The target is peptide-N4-(N-acetyl-beta-glucosaminyl)asparagine amidase A from Botryosphaeriales, or possibly one domain of it. The site is a largely helical surface where glutamines lie among aromatic and aliphatic side chains.

Target sequence: MGNGEIVNGHGPLTLQKALDIARDNESGVDPSVYAFLQRELQSVWSKLLAQPDDYVFTRDEFGLFNYFRQQYDGNEVATKAVQRFWNHYRNADPASRG

Starting antibody Fv: VH: EVQLQESGPGLVKPGGSLSLSCAASGFTFSEFDMSWVRQTPERGLEWVAYIGKSESTSYAPSTVKGRFTVSRDNAKNTLYLQMNSLTSEDTAVYYCAARNWAPEELSEYWGQGTLVTVSS VL: DIQMTQSPASLSASVGDRVTITCRASENIKYNLAWYQQKPGKSPKLLVYNAVFLQEGVPSRFSGSGSGTDFSLTISSLQPEDFATYYCQHDWFFRWTFGSGTKLEIK

Structure prediction before any mutation:
Amino acid sequence: MGNGEIVNGHGPLTLQKALDIARDNESGVDPSVYAFLQRELQSVWSKLLAQPDDYVFTRDEFGLFNYFRQQYDGNEVATKAVQRFWNHYRNADPASRG
Amino acid sequence: EVQLQESGPGLVKPGGSLSLSCAASGFTFSEFDMSWVRQTPERGLEWVAYIGKSESTSYAPSTVKGRFTVSRDNAKNTLYLQMNSLTSEDTAVYYCAARNWAPEELSEYWGQGTLVTVSS
Amino acid sequence: DIQMTQSPASLSASVGDRVTITCRASENIKYNLAWYQQKPGKSPKLLVYNAVFLQEGVPSRFSGSGSGTDFSLTISSLQPEDFATYYCQHDWFFRWTFGSGTKLEIK
Repeated sequence: MGNGEIVNGHGPLTLQKALDIARDNESGVDPSVYAFLQRELQSVWSKLLAQPDDYVFTRDEFGLFNYFRQQYDGNEVATKAVQRFWNHYRNADPASRG
Repeated sequence: EVQLQESGPGLVKPGGSLSLSCAASGFTFSEFDMSWVRQTPERGLEWVAYIGKSESTSYAPSTVKGRFTVSRDNAKNTLYLQMNSLTSEDTAVYYCAARNWAPEELSEYWGQGTLVTVSS
Repeated sequence: DIQMTQSPASLSASVGDRVTITCRASENIKYNLAWYQQKPGKSPKLLVYNAVFLQEGVPSRFSGSGSGTDFSLTISSLQPEDFATYYCQHDWFFRWTFGSGTKLEIK
């Protein structure tokens, strides 16, 4: 699956560019940008499943996952990965501990 | 030639068990996500179960409620569905379907279906 | 649970007509909708994925539109081979829900 795909009017599309475009177009994202994000999600999911008890999302990967969070409601691997992301965030940044 | 071929014994009494298989050829099976879908004239198409290329699974909770188990054997290019505690409501044509996302395209293949009859 | 409400349940139309079939999701599913065609005795055939993209090999008279909760499949000029049942499908790749189908009959 390709990172950096060219999409009309956007140049090479990266995960961060695509998320920025999606966030800026709350009333309706370009369907080609959405398709790119969905393919990137499948890639992140594959990384998680290669290490289902240990993989920690990067912040960009968490942002991507969170954009599609509804799809994973009730999925235990996804639930644990979200918990693991927040645990690492809290432990890595003492100011965010509550 | 891409081919998905469902098999299984096809007839079982209520309360019984049945294992379906789906043999794949003509594509790299280990790279595809797989699903089981069933169909009756009254209910139409009904998704049953999914198993990803990474072997994560999900099930249609209202229809299979702990009775069905999907699995795959990548060495044999075969998808399986174990069905337990069957009732007449499980009578349907069962399809296997294979899906792979590639850049700018979706590959999707379906078997021709196999009839499962649950009857006294 | 995402529910898909598909309408009409059946439709009769003439060759050359423009036909529109609709599908409504119970929640916002963005573009995660597909359309399938099924002819008697055959397995389903994917027509449209991600609501708007036509699958390879599907005639250009088919088009999909919509996002969020309201979706449509349009056949711009109906052909005799389009006699079939059409299903919408909510597609979160590991979790699918089909609509109840629309039977299209050619007058």

Structures and binding outcomes here are all predictions, with no affinity measurements behind them. Antibody residues carry HC or LC, for heavy or light chain, and are numbered sequentially along each chain; unprefixed residues are the target's.

Applied to the starting Fv, our first working design, HC Ser54→Asp with LC Phe93→Met is predicted to be binding-neutral. In CDR-H2, the aspartate rests against Leu49 as the serine did. In CDR-L3, the flexible methionine keeps the ring's contact with Trp45 and also reaches Gln42. Neither mutation is kept.

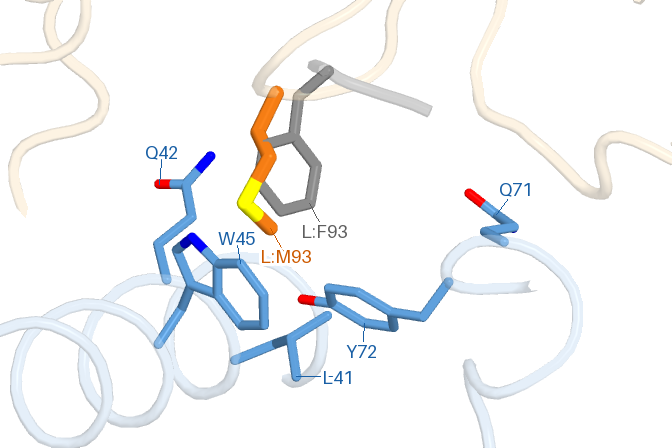
LC Phe93→Met near Gln42 and Trp45, with the old side chain gray, the new one orange and target residues blue. Here and below, any dashes link polar atoms that lie close in one sampled model; the discussion ignores those that don't recur across predictions.

The computed effect of LC Ile29→Thr with LC Phe93→Trp on binding is neutral. Either residue at LC 29, in CDR-L1, only grazes Tyr34. The tryptophan trades Trp45 for Gln42, and LC Trp92 gains a backbone hydrogen bond to Gln71. Gains and losses may cancel, and the starting design stays.

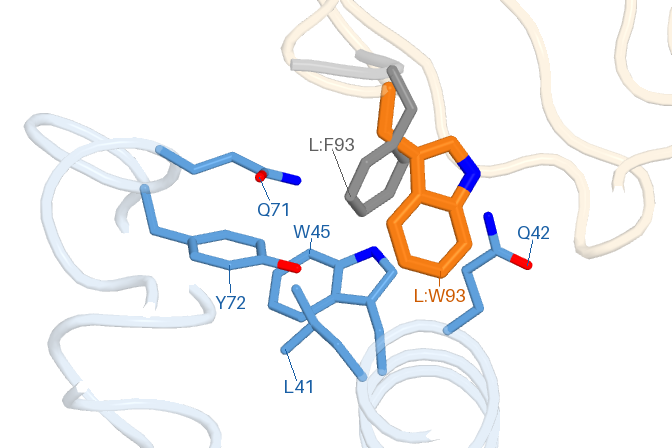
LC Phe93→Trp near Gln42, Trp45 and Gln71.

In the HC Ser56→Gly, LC Lys30→Ile mutant, modelled binding is stronger than in the working design. The glycine gives up packing on Leu49, while the isoleucine keeps Tyr34 but loses the lysine's packing and hydrogen bond with Tyr67. The Fv shifts, letting HC Ser54 hydrogen-bond to Ser46 and LC Asn32 to Gln71. The benefit may come from this reseating, and both mutations carry forward.

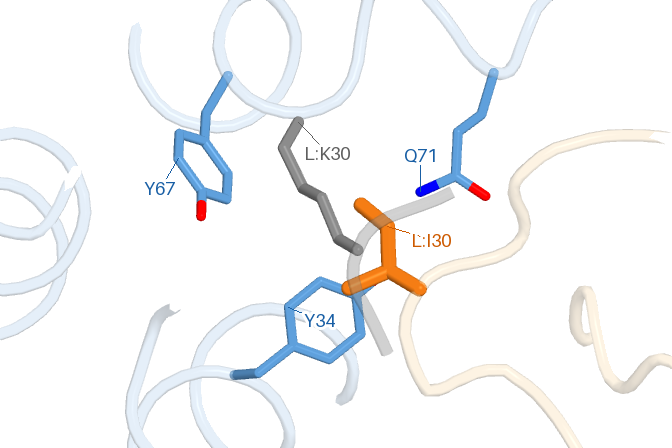
LC Lys30→Ile beside Tyr34, Tyr67 and Gln71.

Applied to the working design, HC Arg99→Gly with LC Tyr31→Lys strongly disfavors predicted binding. No reliable complex emerges. The CDR-H3 arginine only brushed Gln42, whereas the tyrosine covered Val29, Pro31 and Tyr34 and hydrogen-bonded to the Val29 backbone. Losing that ring is a plausible cause, though glycine could also loosen CDR-H3. Both are dropped.

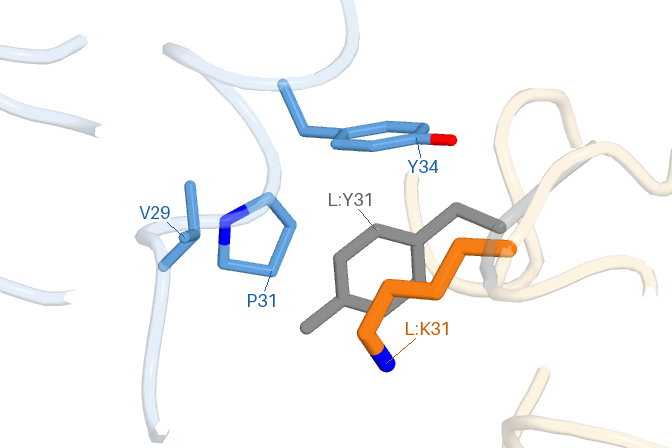
LC Tyr31→Lys beside Val29, Pro31 and Tyr34.

The predicted effect of LC Asp91→Glu, Trp92→Ile and Phe93→Ile, all in CDR-L3, is favorable. The aspartate hardly reached Gln38; glutamate, one carbon longer, hydrogen-bonds to Gln42. LC Ile92 keeps Gln71 but lets go of Leu41 and Phe68, and LC Ile93 keeps Trp45 while exchanging Leu41 and Gln42 for Tyr72. LC Phe94 now packs against Gln42 and Ser46, although HC Ser54 loses its hold on Ser46. Smaller side chains may help the loop settle, but the three share the credit and join the working design together.

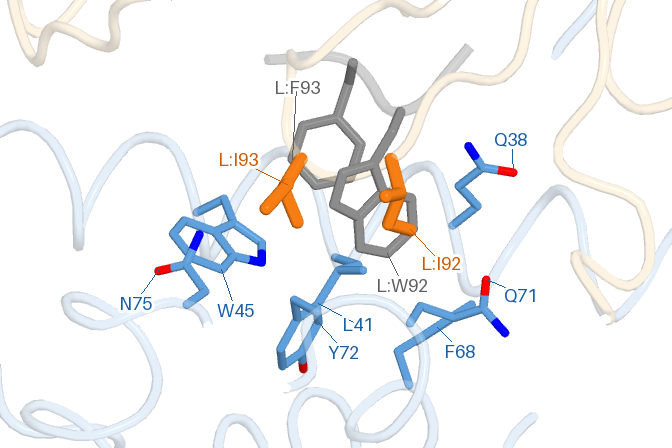
LC Trp92→Ile and Phe93→Ile among Leu41, Trp45, Phe68, Gln71 and Tyr72.

In the LC Ile30→Ala, Asn50→Asp, Arg95→His mutant, computed binding is much weaker. The alanine still meets Tyr34, and LC 95 has no stable contact either way. In CDR-L2, the asparagine lay against Ala35 and hydrogen-bonded to Gln38; the aspartate instead forms a salt bridge with Arg39. The Fv moves, HC Trp101 leaves Gln38, and LC Phe94 leaves Gln42 and Ser46. The charge pair apparently cannot cover these losses, and the set is discarded.

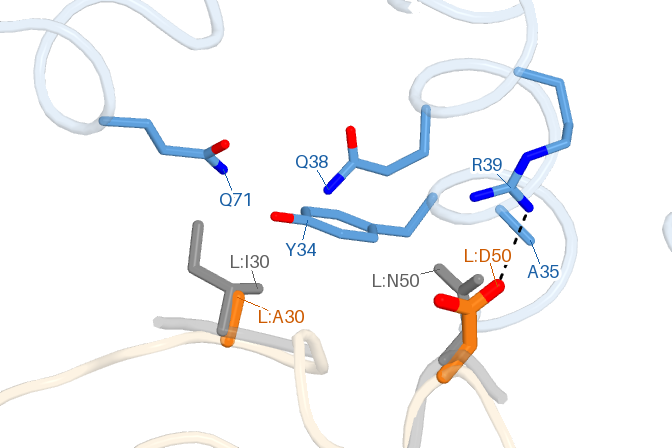
LC Asn50→Asp and Ile30→Ala near Tyr34, Ala35, Gln38 and Arg39.

Applied together, HC Gly56→Tyr, LC Tyr31→His and LC Tyr49→Arg heavily disfavor modelled binding. The histidine keeps the Val29 backbone hydrogen bond but no longer packs on that residue, and the framework arginine scarcely reaches Gln38. The new tyrosine lies on Leu49 and Val77, while in the shifted complex HC Tyr50 loses Leu49 and HC Trp101 loses Gln38 and Arg39. Added bulk may be displacing the heavy chain. None is retained.

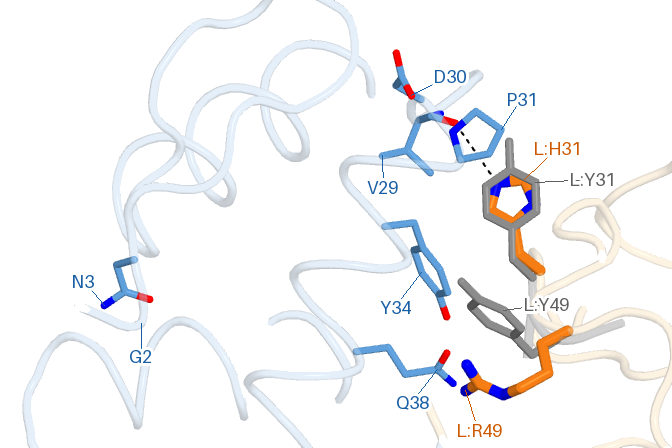
LC Tyr31→His and Tyr49→Arg near Val29, Pro31, Tyr34 and Gln38.

The effect of HC Gly56→Tyr, LC Tyr31→Asn and LC Ile92→Phe on predicted binding is severely detrimental. With no trustworthy complex, there are no new contacts to read. The mutations remove the ring over Pro31 and Tyr34 and add bulk near Leu49 and Gln71; any could be responsible, and all are dropped.

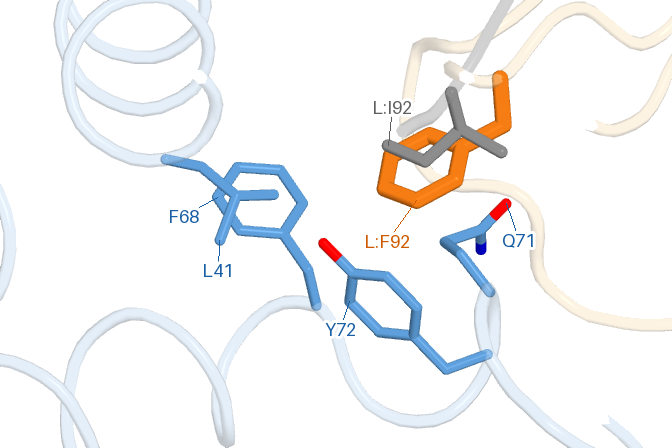
LC Ile92→Phe among Leu41, Phe68, Gln71 and Tyr72.

In the HC Thr57→Val, Ala102→Leu mutant, the modelled interaction is weaker. Valine, like threonine, only skims Leu49. The CDR-H3 leucine makes a backbone hydrogen bond to Arg39, which the alanine merely brushed, and HC Trp101 swaps packing on Gln38 for a hydrogen bond to Gln42. That packing may be worth more than the new bonds. The working design stands.

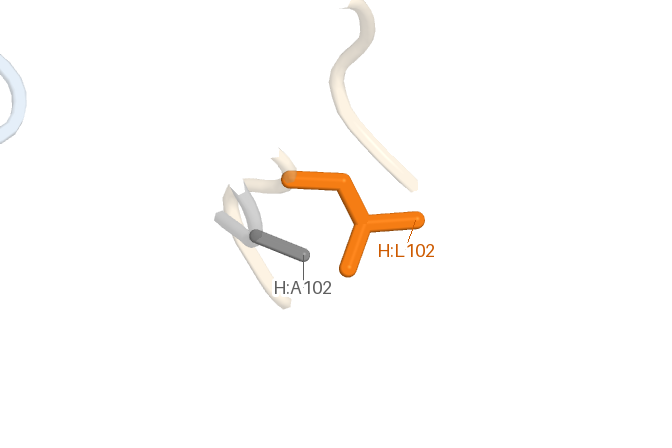
HC Ala102→Leu, with no target residue close enough to be drawn.

Applied to the working design, HC Ala102→Thr with HC Glu104→Val greatly disfavors computed binding. The threonine stays marginal to Arg39, the valine loses the glutamate's faint contact with Glu5, and LC Phe94 comes off Ser46. These small changes do not explain so large a drop. Neither mutation is kept.

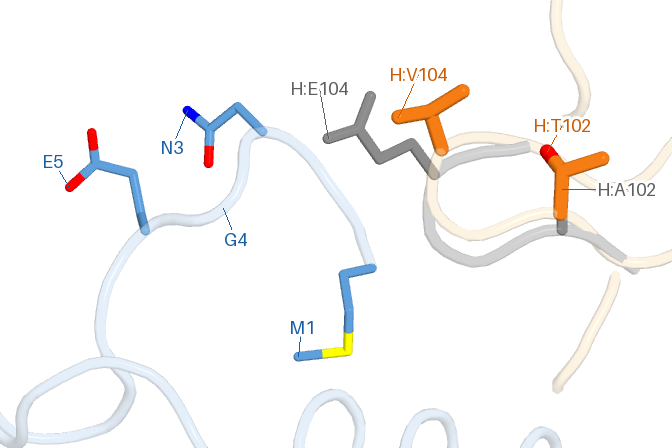
HC Ala102→Thr and Glu104→Val near the target's N-terminus, Met1 to Glu5.

The predicted effect of HC Ser54→Phe with HC Gly56→Ser is strongly detrimental. Both residues go from glancing contact to packing, the phenylalanine on Ser46 and Ala50 and the serine on Leu49. But the Fv shifts, separating HC Tyr50 from Leu49, HC Trp101 from Gln38 and LC Ile92 from Gln71. Filling this edge seems to cost contacts elsewhere, and the pair is set aside.

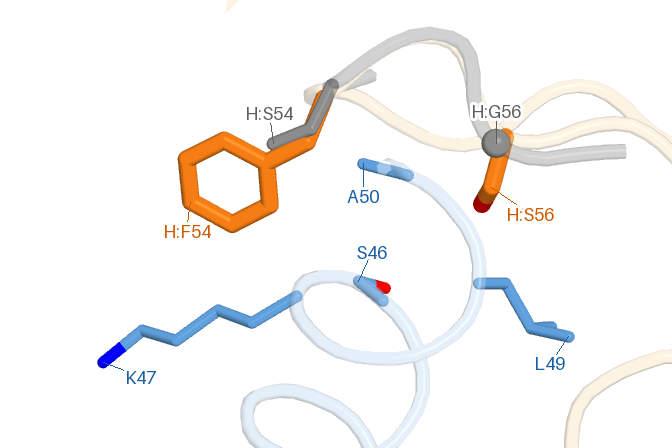
HC Ser54→Phe and Gly56→Ser against Ser46, Leu49 and Ala50.

In the HC Glu31→Asp, LC Ile30→Gly mutant, predicted binding is stronger. HC 31, in CDR-H1, makes no lasting contact before or after. The glycine surrenders most of the isoleucine's contact with Tyr34, but neighboring LC Ile29 gains a backbone hydrogen bond to that residue. Glycine may let the main chain approach more closely, though its effect is not isolated. Both mutations enter the working design.

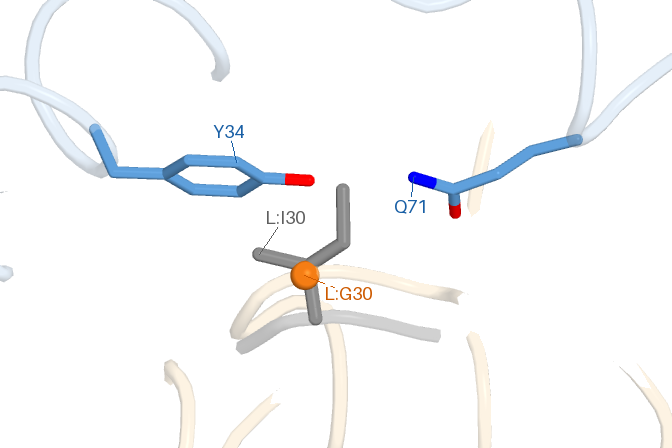
LC Ile30→Gly beside Tyr34 and Gln71.

Applied together, LC Glu27→Thr, Ile29→Leu and Tyr31→Ser sharply disfavor modelled binding. LC 27 remains peripheral to Gln70, and the leucine keeps both backbone hydrogen bonds, to Tyr34 and Gln71, but stops packing on Gln71. Serine retains Tyr34 yet loses Pro31 and the Val29 hydrogen bond, presumably being too short. LC Glu91 also loses a hydrogen bond to Gln38. All three are dropped.

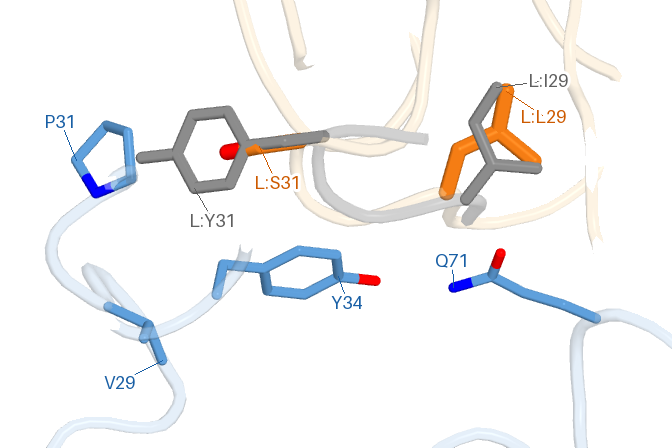
LC Tyr31→Ser and Ile29→Leu near Val29, Pro31, Tyr34 and Gln71.

The computed effect of HC Arg99→Tyr with LC Phe53→Leu on binding is very detrimental. The tyrosine makes no consistent contact where arginine brushed Gln42. In CDR-L2, the phenylalanine lay on Pro31 and Ser32, whereas leucine only grazes Pro31 and Ala35, perhaps because a flat ring suits proline better. HC Trp101 also leaves Gln38, and LC Ile29 loses both backbone hydrogen bonds. The working design is unchanged.

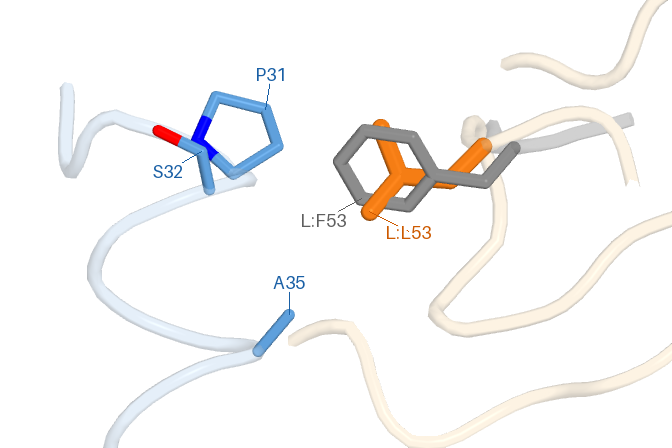
LC Phe53→Leu beside Pro31, Ser32 and Ala35.

In the HC Pro103→Phe, LC Asn50→Arg mutant, predicted binding is far weaker. No credible complex forms. Arginine puts a long cation near Arg39 in place of the small amide bonded to Gln38, and losing the proline, which hardly touched Glu5 and Arg39, could reshape CDR-H3. Neither is retained.

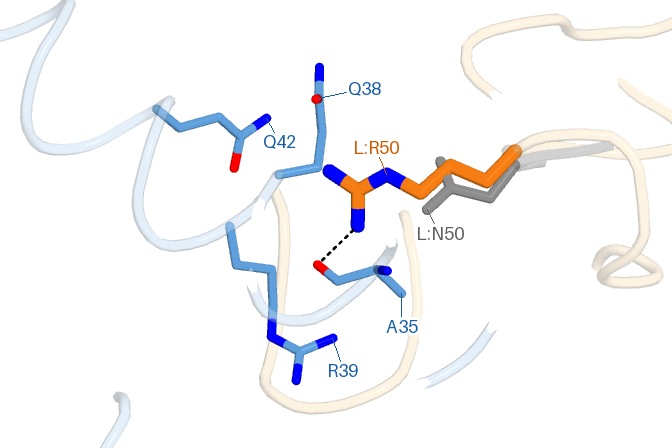
LC Asn50→Arg near Ala35, Gln38 and Arg39.

Applied to the working design, HC Pro103→Trp with LC Gly30→Asn strongly disfavors computed binding. The tryptophan gains a backbone hydrogen bond to Arg39, and the asparagine packs on Tyr34. However, LC Ile29 loses both backbone hydrogen bonds and its packing on Gln71, which fits the idea that glycine permits a close approach. Both are discarded.

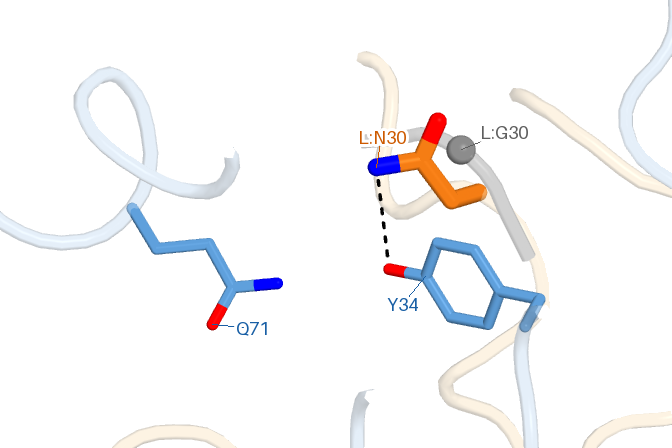
LC Gly30→Asn beside Tyr34 and Gln71.

The modelled effect of HC Ser54→Asn, HC Thr57→Ile and LC Phe53→Leu is highly detrimental. The asparagine adds a hydrogen bond to Ser46, and the isoleucine stays marginal to Leu49. The leucine gives up Pro31 and Ser32, while LC His90 and LC Glu91 lose hydrogen bonds to Gln71 and Gln38, respectively. The missing ring is again a suspect, and none is kept.

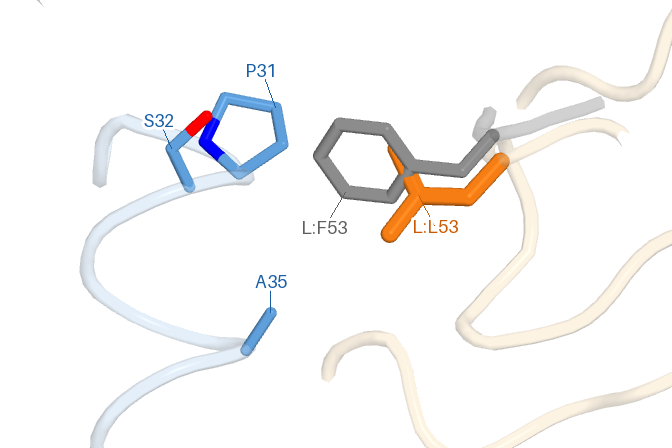
LC Phe53→Leu near Pro31, Ser32 and Ala35.

The best design overall carries HC Glu31→Asp and Ser56→Gly with LC Lys30→Gly, Asp91→Glu, Trp92→Ile and Phe93→Ile. It is predicted to bind far better than the starting Fv, with a confidently modelled interface.

Final Fv: VH: EVQLQESGPGLVKPGGSLSLSCAASGFTFSDFDMSWVRQTPERGLEWVAYIGKSEGTSYAPSTVKGRFTVSRDNAKNTLYLQMNSLTSEDTAVYYCAARNWAPEELSEYWGQGTLVTVSS VL: DIQMTQSPASLSASVGDRVTITCRASENIGYNLAWYQQKPGKSPKLLVYNAVFLQEGVPSRFSGSGSGTDFSLTISSLQPEDFATYYCQHEIIFRWTFGSGTKLEIK

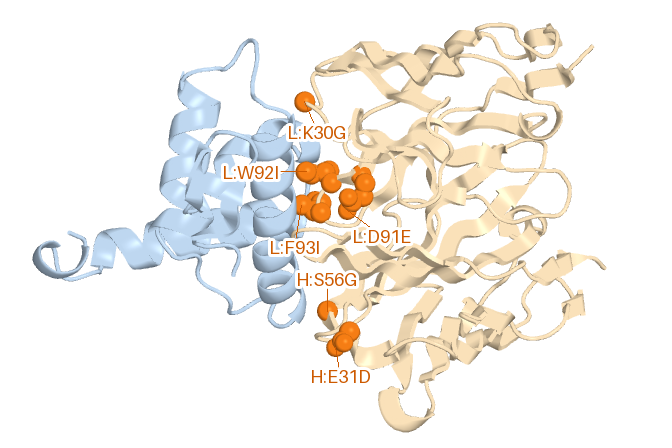
The final complex, with the target pale blue, the antibody pale orange and side chains that differ from the start as orange spheres.

Since mutations always came in groups, the preferences at single positions are inferences. The predictions favor aromatic cover for Pro31 from LC Tyr31 and LC Phe53, with the tyrosine also packing on Tyr34 and bonding to the Val29 backbone. They favor hydrogen-bond partners for the glutamines: LC Asn50 for Gln38, LC Glu91 for Gln38 and Gln42, and LC Asn32, LC His90 and the LC Ile29 backbone for Gln71. The patch of Leu41, Trp45, Phe68 and Tyr72 suits compact hydrophobic isoleucines at LC 92 and 93, flanked by LC Phe94. HC Trp101 lies across Gln38, Arg39 and Gln42, and HC Tyr50 covers Leu49, with glycine preferred at HC 56 and LC 30.

The predictions argue against replacing the rings over Pro31, putting a charge at LC 50, adding bulk to CDR-H2, or altering HC Arg99 and HC 102 to 104, however little they touch the target. A new contact at the rim is not expected to help if it costs the packing and hydrogen bonds around Gln38 and Gln71.